The starting design is a nanobody against a GLPGLI family protein from Capnocytophaga. Its CDR3 loop lies among charged and polar target residues, while its framework covers a hydrophobic patch. All structures and binding effects here are computed predictions, not measurements.

Target: MNRNLLSLLFFIISLSAFSQNYQVIYKTEVNINNLKNIKDPIIKNNVESKLKAKRSHRFQLLVAGDKAVYSFYEQMLPEGIQLPKVERFYYKGNQVIAEREGVFVKYDLNHHQWTITDDSVTINGYVCYRAFTKRPHLIEALGDEEQEMEAWFCPDFPVKYGPEDFFGLPGLVLVARTKGATSSLVVEKIIPLKSAPQLKFPKIDKTFTPEEYKVFVNKEVNEFLEKLK

Starting design: EVQLVESGGGLVQPGGSLRLSCAASGFTFSDYDMSWVRQAPGKGLEWIGRIEPDGTTKYNPSLESLVTISRDNSKNTLYLQMNSLRAEDTATYYCARRDPDDPRGRIDGIYWGQGTTVTVSS

This is the structural model for those sequences.
């Protein structure tokens, strides 16, 4: 039996196991270890309050076959917790559009140059594989090097979707993490749907390329700092 | 909550030296990378350098021989030492901290100080 055929057979089995319509709920998983070193009780309380709010945040990816929408899941926000500033992602065909603070940025689904590894883990009963990539920071003025993105994706869901900017892998992203971040996005549950969910796509008249968006952001930083003078 | 306050700017003669300070509050200073950035009049932002929690530094190669970044984690203070100052070093100097949970570096994911102005003139 051909080794490449075994890899293809694994991929085919993954397709046959899942509905074309489902809801994915992601939660924020927070690393609390840094809190132990905070000695000032006012600073500690403020940090703990922010982390508690992050732990209450939920995000959803609504999948309707070859289309999907990623957004904040307001229905699970506890009373009294402020709605966070979040981005939305709209998947259609071989493209994803990110809604970033009032503007739209269009990406090819293959935008990221993912490196897929042999590392595996079972998450919520699904075998997942580790992948990573690097992306440039948007703000050039900070002299930032590329930032490493890490994902664990499940080929049993044969889509290129994930939370936030974690898209383009050959399977649904269940865990997403950026190096140095205090939190991760982790799947909480995957709910099969009987029929295609209604996806809310906004009217999109104009989109930025990723390069145009970088120029736009750096211009806004310059303007913000000029106002401080 | 998070506050960064630069100080130590002012008028200095060419060839002079100046030490800038950045007082940090509202967060665990010792856990974060900190950066110095400057903006000369009519120009864009220019990165000066970054210092990690353990004191490891990285500099803009064009400024490396002129600047030294240090930190005192017990005082929550970041420092920029500048030597052999020239007229082109006239700028507003900012300290900055990136939000580690906004790795894209958008403006609301970076905490900036108000800046301190350095004027190099005879």
């Amino acid at each position: 039996m051909n080794r490449n055929l075994l890899s293809l057979l694994f991929f085919i089995i993954s397709l046959s196991a899942f509905s074309q319509n489902y809801q994915v709920i992601y939660k924020t998983e927070v690393n609390i270890n840094n809190l132990k070193n905070i000695k000032d009780p006012i600073i500690k309380n403020n940090v703990e309050s922010k982390l508690k709010a992050k732990r209450s945040h939920r995000f959803q990816l609504l999948v309707a076959g070859d289309k999907a929408v990623y957004s904040f899941y307001e229905q699970m926000l506890p009373e009294g917790i402020q709605l966070p500033k979040v981005e939305r992602f709209y998947y259609k065909g071989n493209q994803v559009i990110a809604e970033r603070e009032g503007v739209f940025v269009k990406y090819d689904l293959n935008h990221h140059q993912w490196t897929i590894t042999d590392d595996s883990v079972t998450i919520n009963g699904y075998v997942c594989y580790r992948a990573f990539t690097k992306r440039p920071h948007l703000i050039e003025a900070l002299g930032d090097e590329e930032q490493e993105m890490e994902a664990w994706f499940c080929p049993d869901f044969p889509v290129k979707y994930g939370p936030e900017d974690f898209f383009g892998l050959p399977g649904l992203v269940l865990v997403a993490r950026t190096k140095g971040a205090t939190s991760s996005l982790v799947v909480e549950k995957i709910i099969p749907l009987k029929s295609a969910p209604q996806l809310k796509f906004p009217k999109i008249d104009k989109t930025f390329t990723p390069e145009e968006y970088k120029v736009f952001v750096n211009k806004e930083v310059n303007e913000f700092l000029e106002k401080l003078k | 909550e998070v506050q960064l306050v630069e100080s130590g700017g002012g008028l200095v003669q060419p060839g002079g030296s100046l030490r800038l300070s950045c007082a940090a509050s509202g967060f665990t200073f010792s856990d974060y990378d900190m950066s110095w950035v400057r903006q000369a009049p009519g120009k864009g932002l220019e990165w000066i350098g970054r210092i990690e929690p353990d004191g490891t530094t990285k500099y803009n190669p064009s400024l490396e021989s002129l600047v030294t970044i240090s930190r005192d984690n017990s005082k929550n203070t970041l420092y920029l030492q500048m030597n052999s100052l020239r007229a082109e070093d006239t700028a507003t100097y900012y300290c900055a901290r990136r939000d580690p949970d906004d790795p894209r570096g958008r403006i609301d994911g970076i905490y900036w100080g108000q800046g301190t102005t350095v004027t190099v003139s005879s």

Numbering is sequential along each chain, not by an antibody scheme. Mutations are always in the binder, and the parent is the best design so far.

## Trial 1

Problem: Phe27 grazes target Ile43, and Ile110 rests against target Ile139 and Leu142. What does F27Q+I110M do?

Solution: It ranks far worse, with no reliable placement on the target. Either mutation could be responsible.

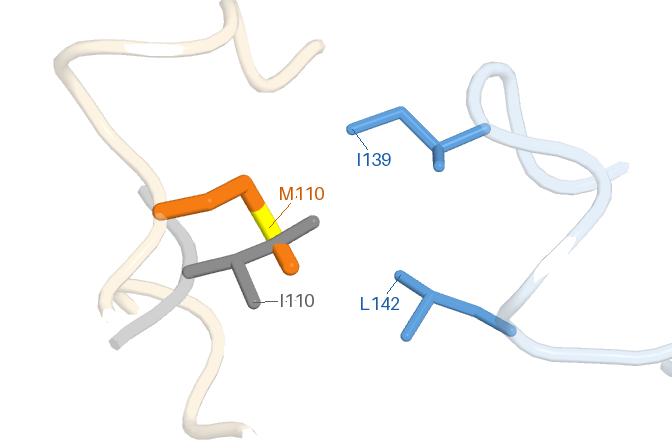
I110M beside target Ile139 and Leu142, with the old side chain gray, the new orange and target residues blue. Dashes in these pictures mark polar contacts in a single prediction; some don't hold up in repeat predictions, and the text doesn't count them.

## Trial 2

Problem: Arg98 in CDR3 touches target His137 and Leu142, hydrogen-bonding to the histidine. How does R98Y fare?

Solution: It is expected to hurt. Tyrosine keeps the packing but bonds to target Gln147 instead, apparently a poorer arrangement.

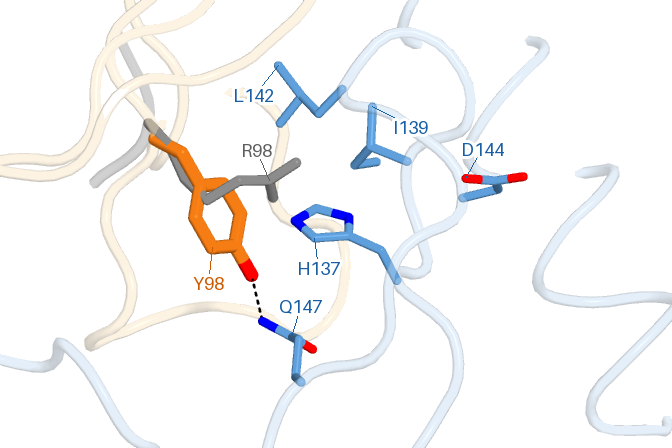
R98Y near target His137, Leu142 and Gln147.

## Trial 3

Problem: In CDR3, Asp101 forms a salt bridge with target Lys54, and Arg104 pairs with target Glu87 and Asp165. What follows from D101L+R104Y?

Solution: The variant ranks far worse and finds no convincing pose. The bulky uncharged replacements may fit poorly, but their effects cannot be separated.

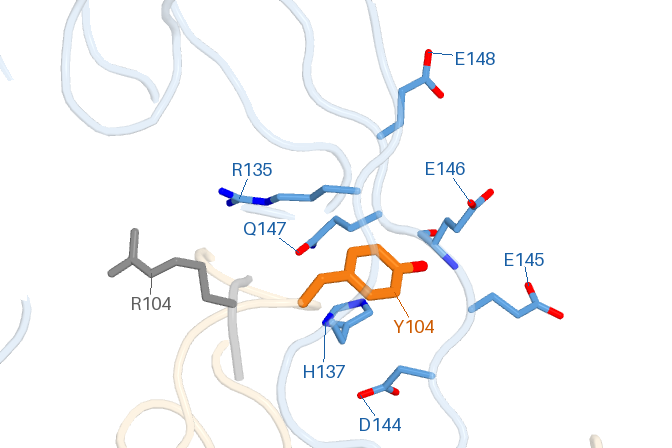
R104Y laid onto the parent's pose, near target Arg135, His137 and Gln147.

## Trial 4

Problem: Asp101 also hydrogen-bonds to target Thr182 and Ser183. What about D101T alone?

Solution: It is expected to hurt greatly. No dependable pose emerges to explain why, though threonine's branching near the backbone might distort the loop.

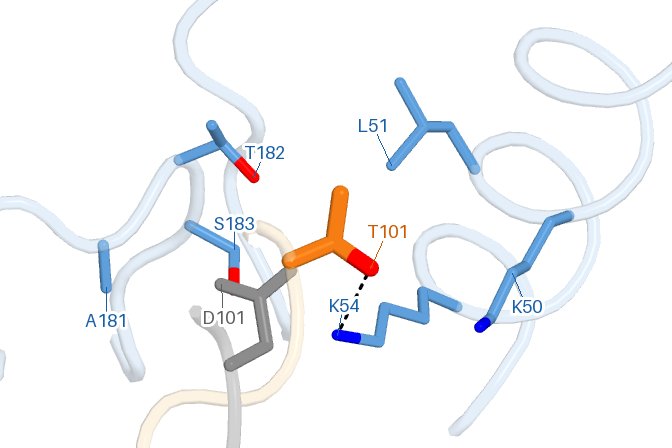
D101T near target Lys54, Thr182 and Ser183.

## Trial 5

Problem: Asp31 in CDR1 brushes target Asn34, and Pro103 contacts target His137 and Thr178. Arg104 makes its salt bridges close to target Arg100 and Arg135. How does D31F+P103E+R104P compare?

Solution: It ranks better and becomes the parent. Phe31 lightly meets target Ile38 and Val47, Glu103 pairs with target Arg100, and Pro104 nestles against target Arg135, His137, Leu138 and Gln147. Relieving repulsion between arginines may contribute, but no mutation is isolated.

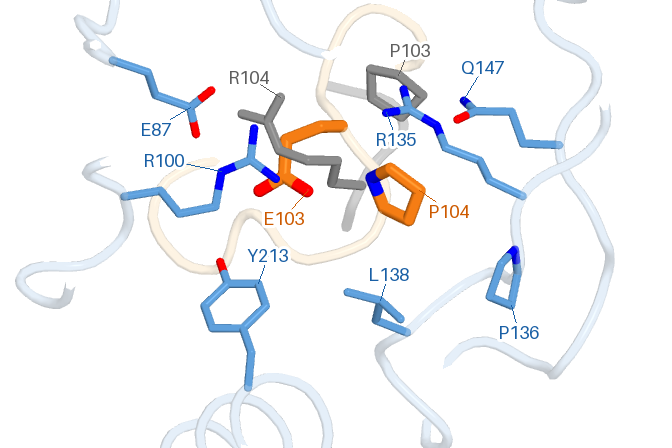
P103E+R104P near target Glu87, Arg100, Arg135 and Leu138.

## Trial 6

Problem: Asp101 still bonds to target Lys54, Thr182 and the Ser183 backbone. What does D101H change?

Solution: The ranking is about level, and the parent stays. Histidine lies against target Gly180 and Ala181, while binder Arg106 gains a bond to the target's Lys85 backbone. These contacts may offset the lost salt bridge and hydrogen bonds.

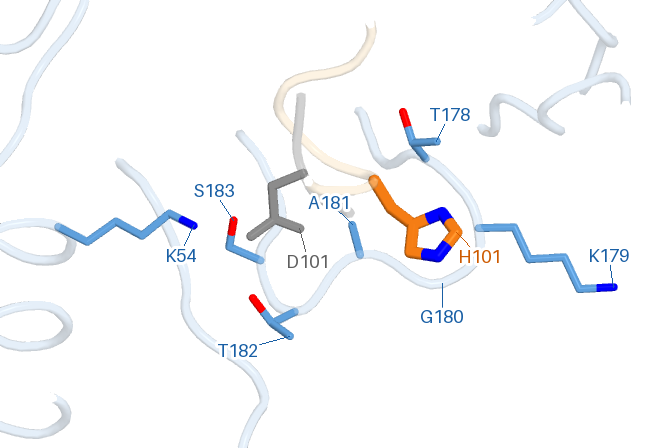
D101H near target Lys54, Gly180 and Ala181.

## Trial 7

Problem: Pro100 skims target Gly180 and its neighbours, and Pro104 sits against target Arg135, His137, Leu138 and Gln147. Does P100K+P104V help or hurt?

Solution: It is expected to hurt. Valine keeps the same partners and lysine leans on target Gly180, so the cost may lie in loosening a loop that two prolines stiffened.

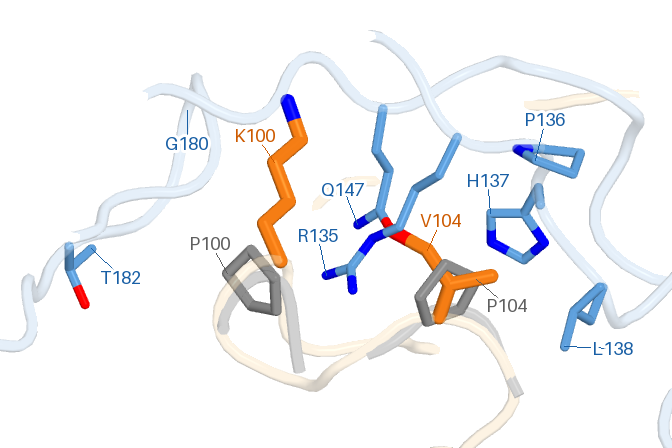
P100K+P104V near target Arg135, Leu138 and Gly180.

## Trial 8

Problem: Pro100 makes only glancing contact, and Asp108 lies near the target's similarly charged Glu101. Where does P100H+D108F rank?

Solution: It ranks worse. Phe108 packs against target Glu101, Val217 and Glu220, but His100 touches little and binder Pro104 loses target Arg135. The larger side chains may displace the loop.

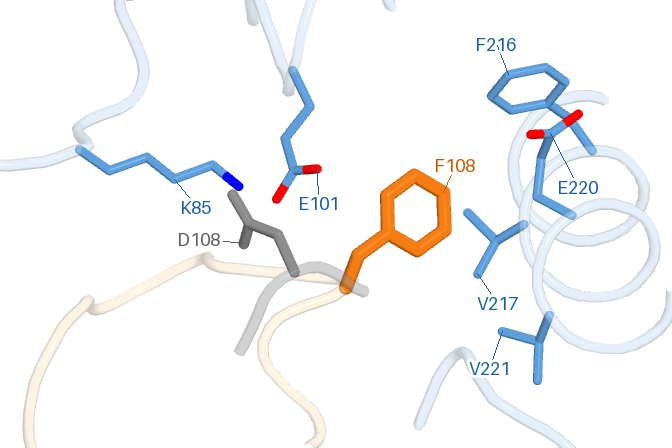
D108F near target Glu101, Val217 and Glu220.

## Trial 9

Problem: With Asp108 still facing target Glu101, what does D108S do?

Solution: This mutation is expected to help and is carried forward. Serine hydrogen-bonds to target Glu101 through both side chain and backbone, probably turning repulsion into attraction. Elsewhere, binder Ile107 gains target Ile139, while binder Arg98 loses target His137.

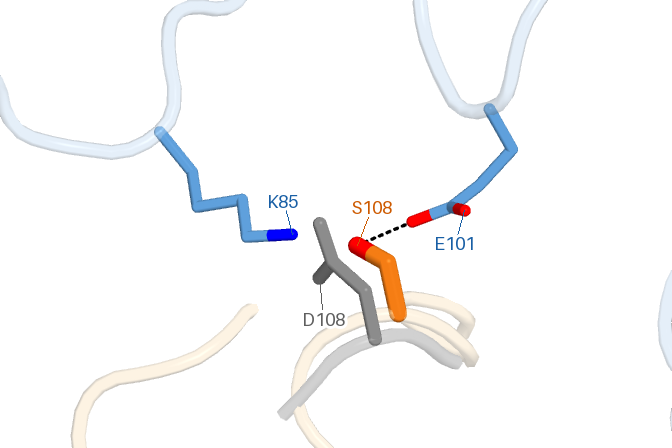
D108S beside target Lys85 and Glu101.

## Trial 10

Problem: Arg50 in CDR2 forms a salt bridge with target Glu145, and Pro104 touches target Arg135 and His137. How does R50H+P104M fare?

Solution: It ranks far worse. His50 hardly reaches target Glu145, and Met104 presses on target Arg100, which loses its pairing with binder Glu103. The two broken salt bridges may contribute.

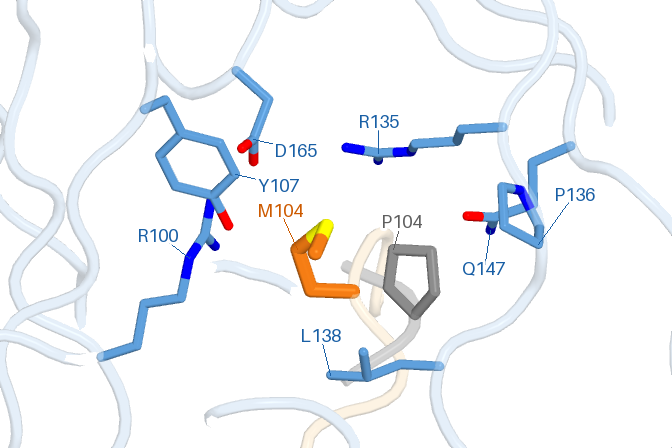
P104M near target Arg100, Arg135 and Asp165.

## Trial 11

Problem: Glu103 bonds to target Arg100 and Tyr213 but lies near target Glu87 and Glu101. Pro104 rests on target Arg135. What follows from E103R+P104F?

Solution: The pair is expected to hurt. Phe104 meets target Arg135 and Met149, while Arg103 makes only faint contacts, perhaps repelled by the target's arginines.

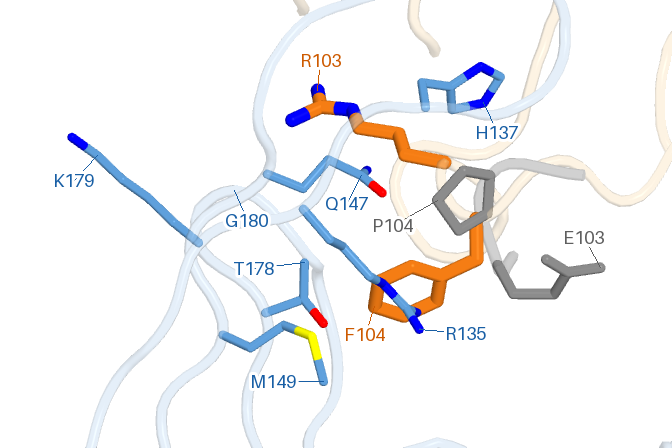
E103R+P104F near target Arg135, Gln147 and Met149.

## Trial 12

Problem: Asp101 bonds to target Lys54, Thr182 and Ser183, and Pro104 contacts target Arg135 and His137. What about D101Y+P104H?

Solution: The result ranks far worse. Tyr101 trades those side-chain bonds for packing against target Leu51, Lys54 and Thr182, and His104 hydrogen-bonds to target Arg135 and Glu164. Accommodating both larger rings may shift the binder unfavorably.

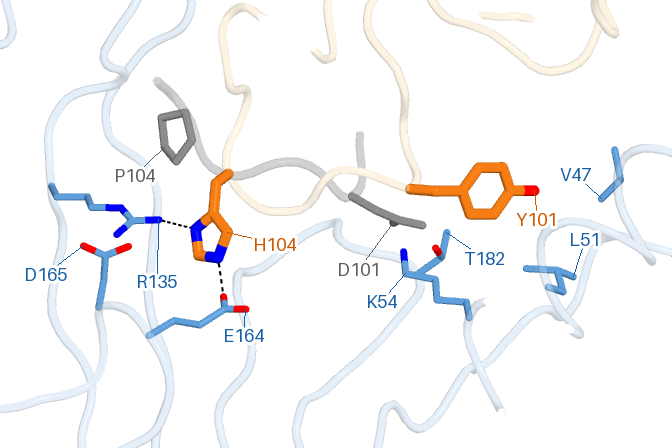
D101Y+P104H, with the parent laid onto the new pose, near target Leu51, Lys54, Arg135 and Glu164.

## Trial 13

Problem: Pro104 touches target Arg135, Ser108 bonds to target Glu101, and Ile110 covers target Ile139 and Leu142. How does P104G+S108T+I110V compare?

Solution: It ranks worse. Gly104 exchanges packing for a backbone bond to target Gln147, Thr108 loses serine's bonds, and Val110 keeps only target Leu142. Several losses plausibly add up.

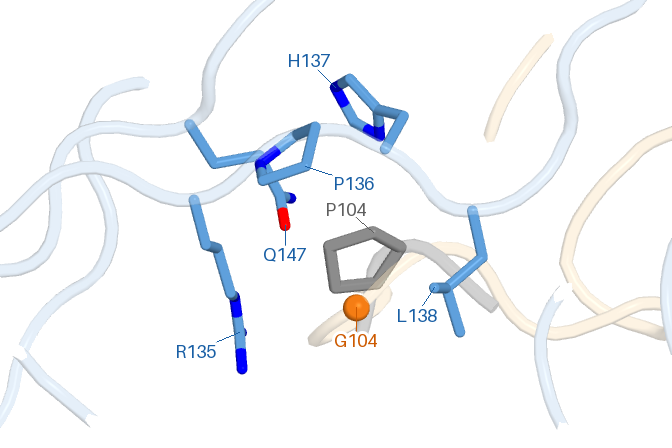
P104G near target Arg135, His137 and Gln147.

## Trial 14

Problem: Glu103 pairs with target Arg100, Ser108 bonds to target Glu101, and Ile110 meets target Ile139 and Leu142. What does E103K+S108F+I110P do?

Solution: Together they are expected to hurt badly. Lys103 pairs with target Glu164, Phe108 reaches target Phe224, and Pro110 retains the packing. Serine's bonds and the bridge from binder Arg106 to target Glu87 disappear, suggesting a costly loop rearrangement.

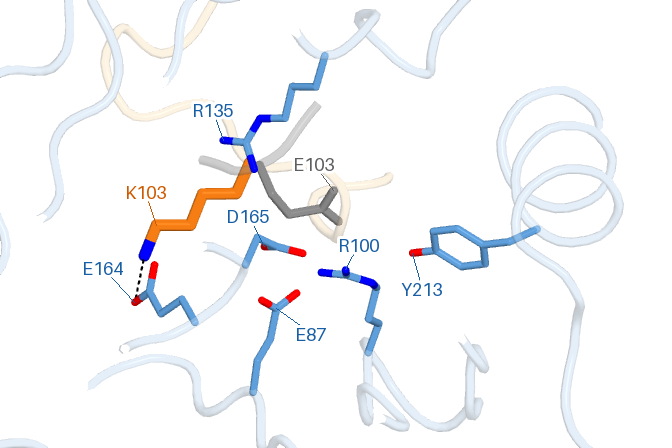
E103K near target Glu87, Arg100 and Glu164.

## Trial 15

Problem: Asp33 in CDR1 has no lasting target contact, and Glu103 bonds to target Arg100 and Tyr213 beside two target glutamates. Where does D33Y+E103P rank?

Solution: It ranks better and becomes the parent. Tyr33 grazes target Gly180, the restored Pro103 makes only light contacts, and binder Arg98 regains target Leu142. A stiffer loop or less repulsion may matter, but the contacts do not settle which mutation helps.

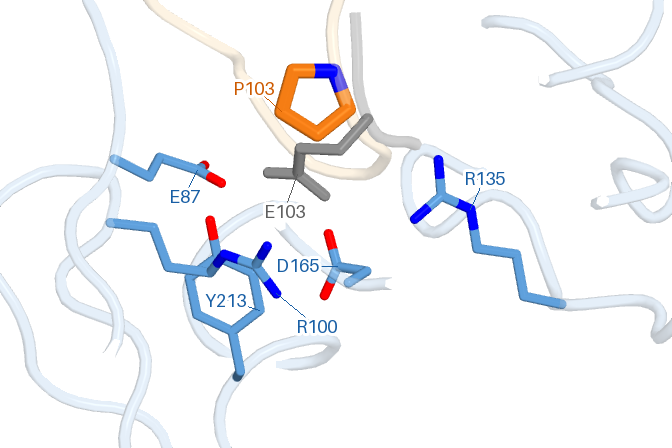
E103P near target Glu87, Arg100 and Tyr213.

## Trial 16

Problem: Lys58 in CDR2 pairs with target Glu145, Asp102 brushes target Gln147, and Pro104 lies against target Arg135 and Leu138. How does K58N+D102P+P104F fare?

Solution: It ranks far worse. Asn58 loses contact, Pro102 touches little, and Phe104 keeps proline's partners. The missing salt bridge and an altered loop shape are both plausible causes.

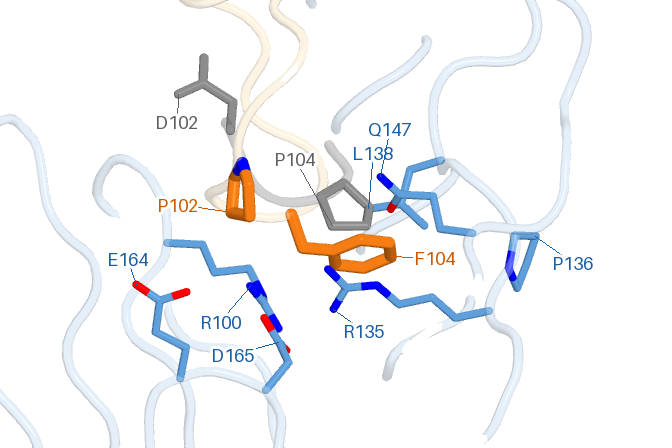
D102P+P104F near target Arg135, Leu138 and Glu164.

## The final design

The best design comes from trial 15. It carries D31F+D33Y+R104P+D108S and ranks far better than the start, with a confidently predicted interface.

Final design: EVQLVESGGGLVQPGGSLRLSCAASGFTFSFYYMSWVRQAPGKGLEWIGRIEPDGTTKYNPSLESLVTISRDNSKNTLYLQMNSLRAEDTATYYCARRDPDDPPGRISGIYWGQGTTVTVSS

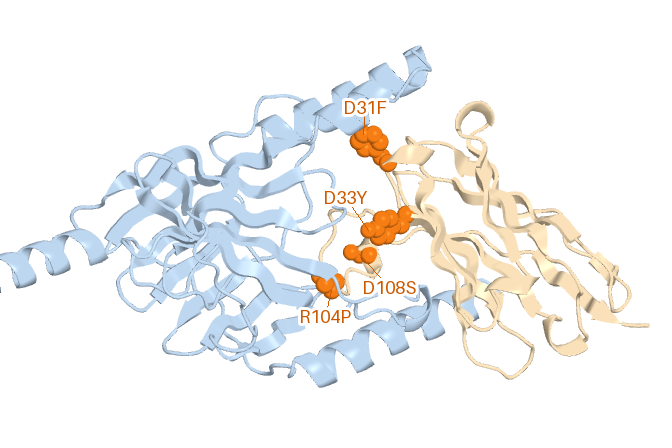
The final complex, with the target pale blue, the binder pale orange and side chains differing from the start as orange spheres.

The predictions favor a binder that covers the target's hydrophobic surfaces. Framework Val37, Leu45, Trp47, Tyr94 and Trp112 lie over target Ala141, Leu142, Phe224 and Leu225, and binder Ile107 meets target Ile139, Val217 and Val221, although none of these positions is varied. Binder Ile110 adds target Leu142, and binder Phe31 settles against target Ile38, Val47 and Leu51.

In CDR3, they favor arginine over tyrosine at 98 and a small, neutral hydrogen-bonding serine at 108. Aspartate at 101 suits target Lys54, Thr182 and Ser183, though histidine ranks similarly. Proline appears preferred at 104, but every replacement comes with other mutations. Binder Lys58 and Arg106 supply positive partners for target Glu145 and Glu87.

The predictions argue against threonine at binder position 101 and aspartate at 108. More tentatively, they discourage crowding CDR3 with bulky side chains or removing CDR2's positive charges.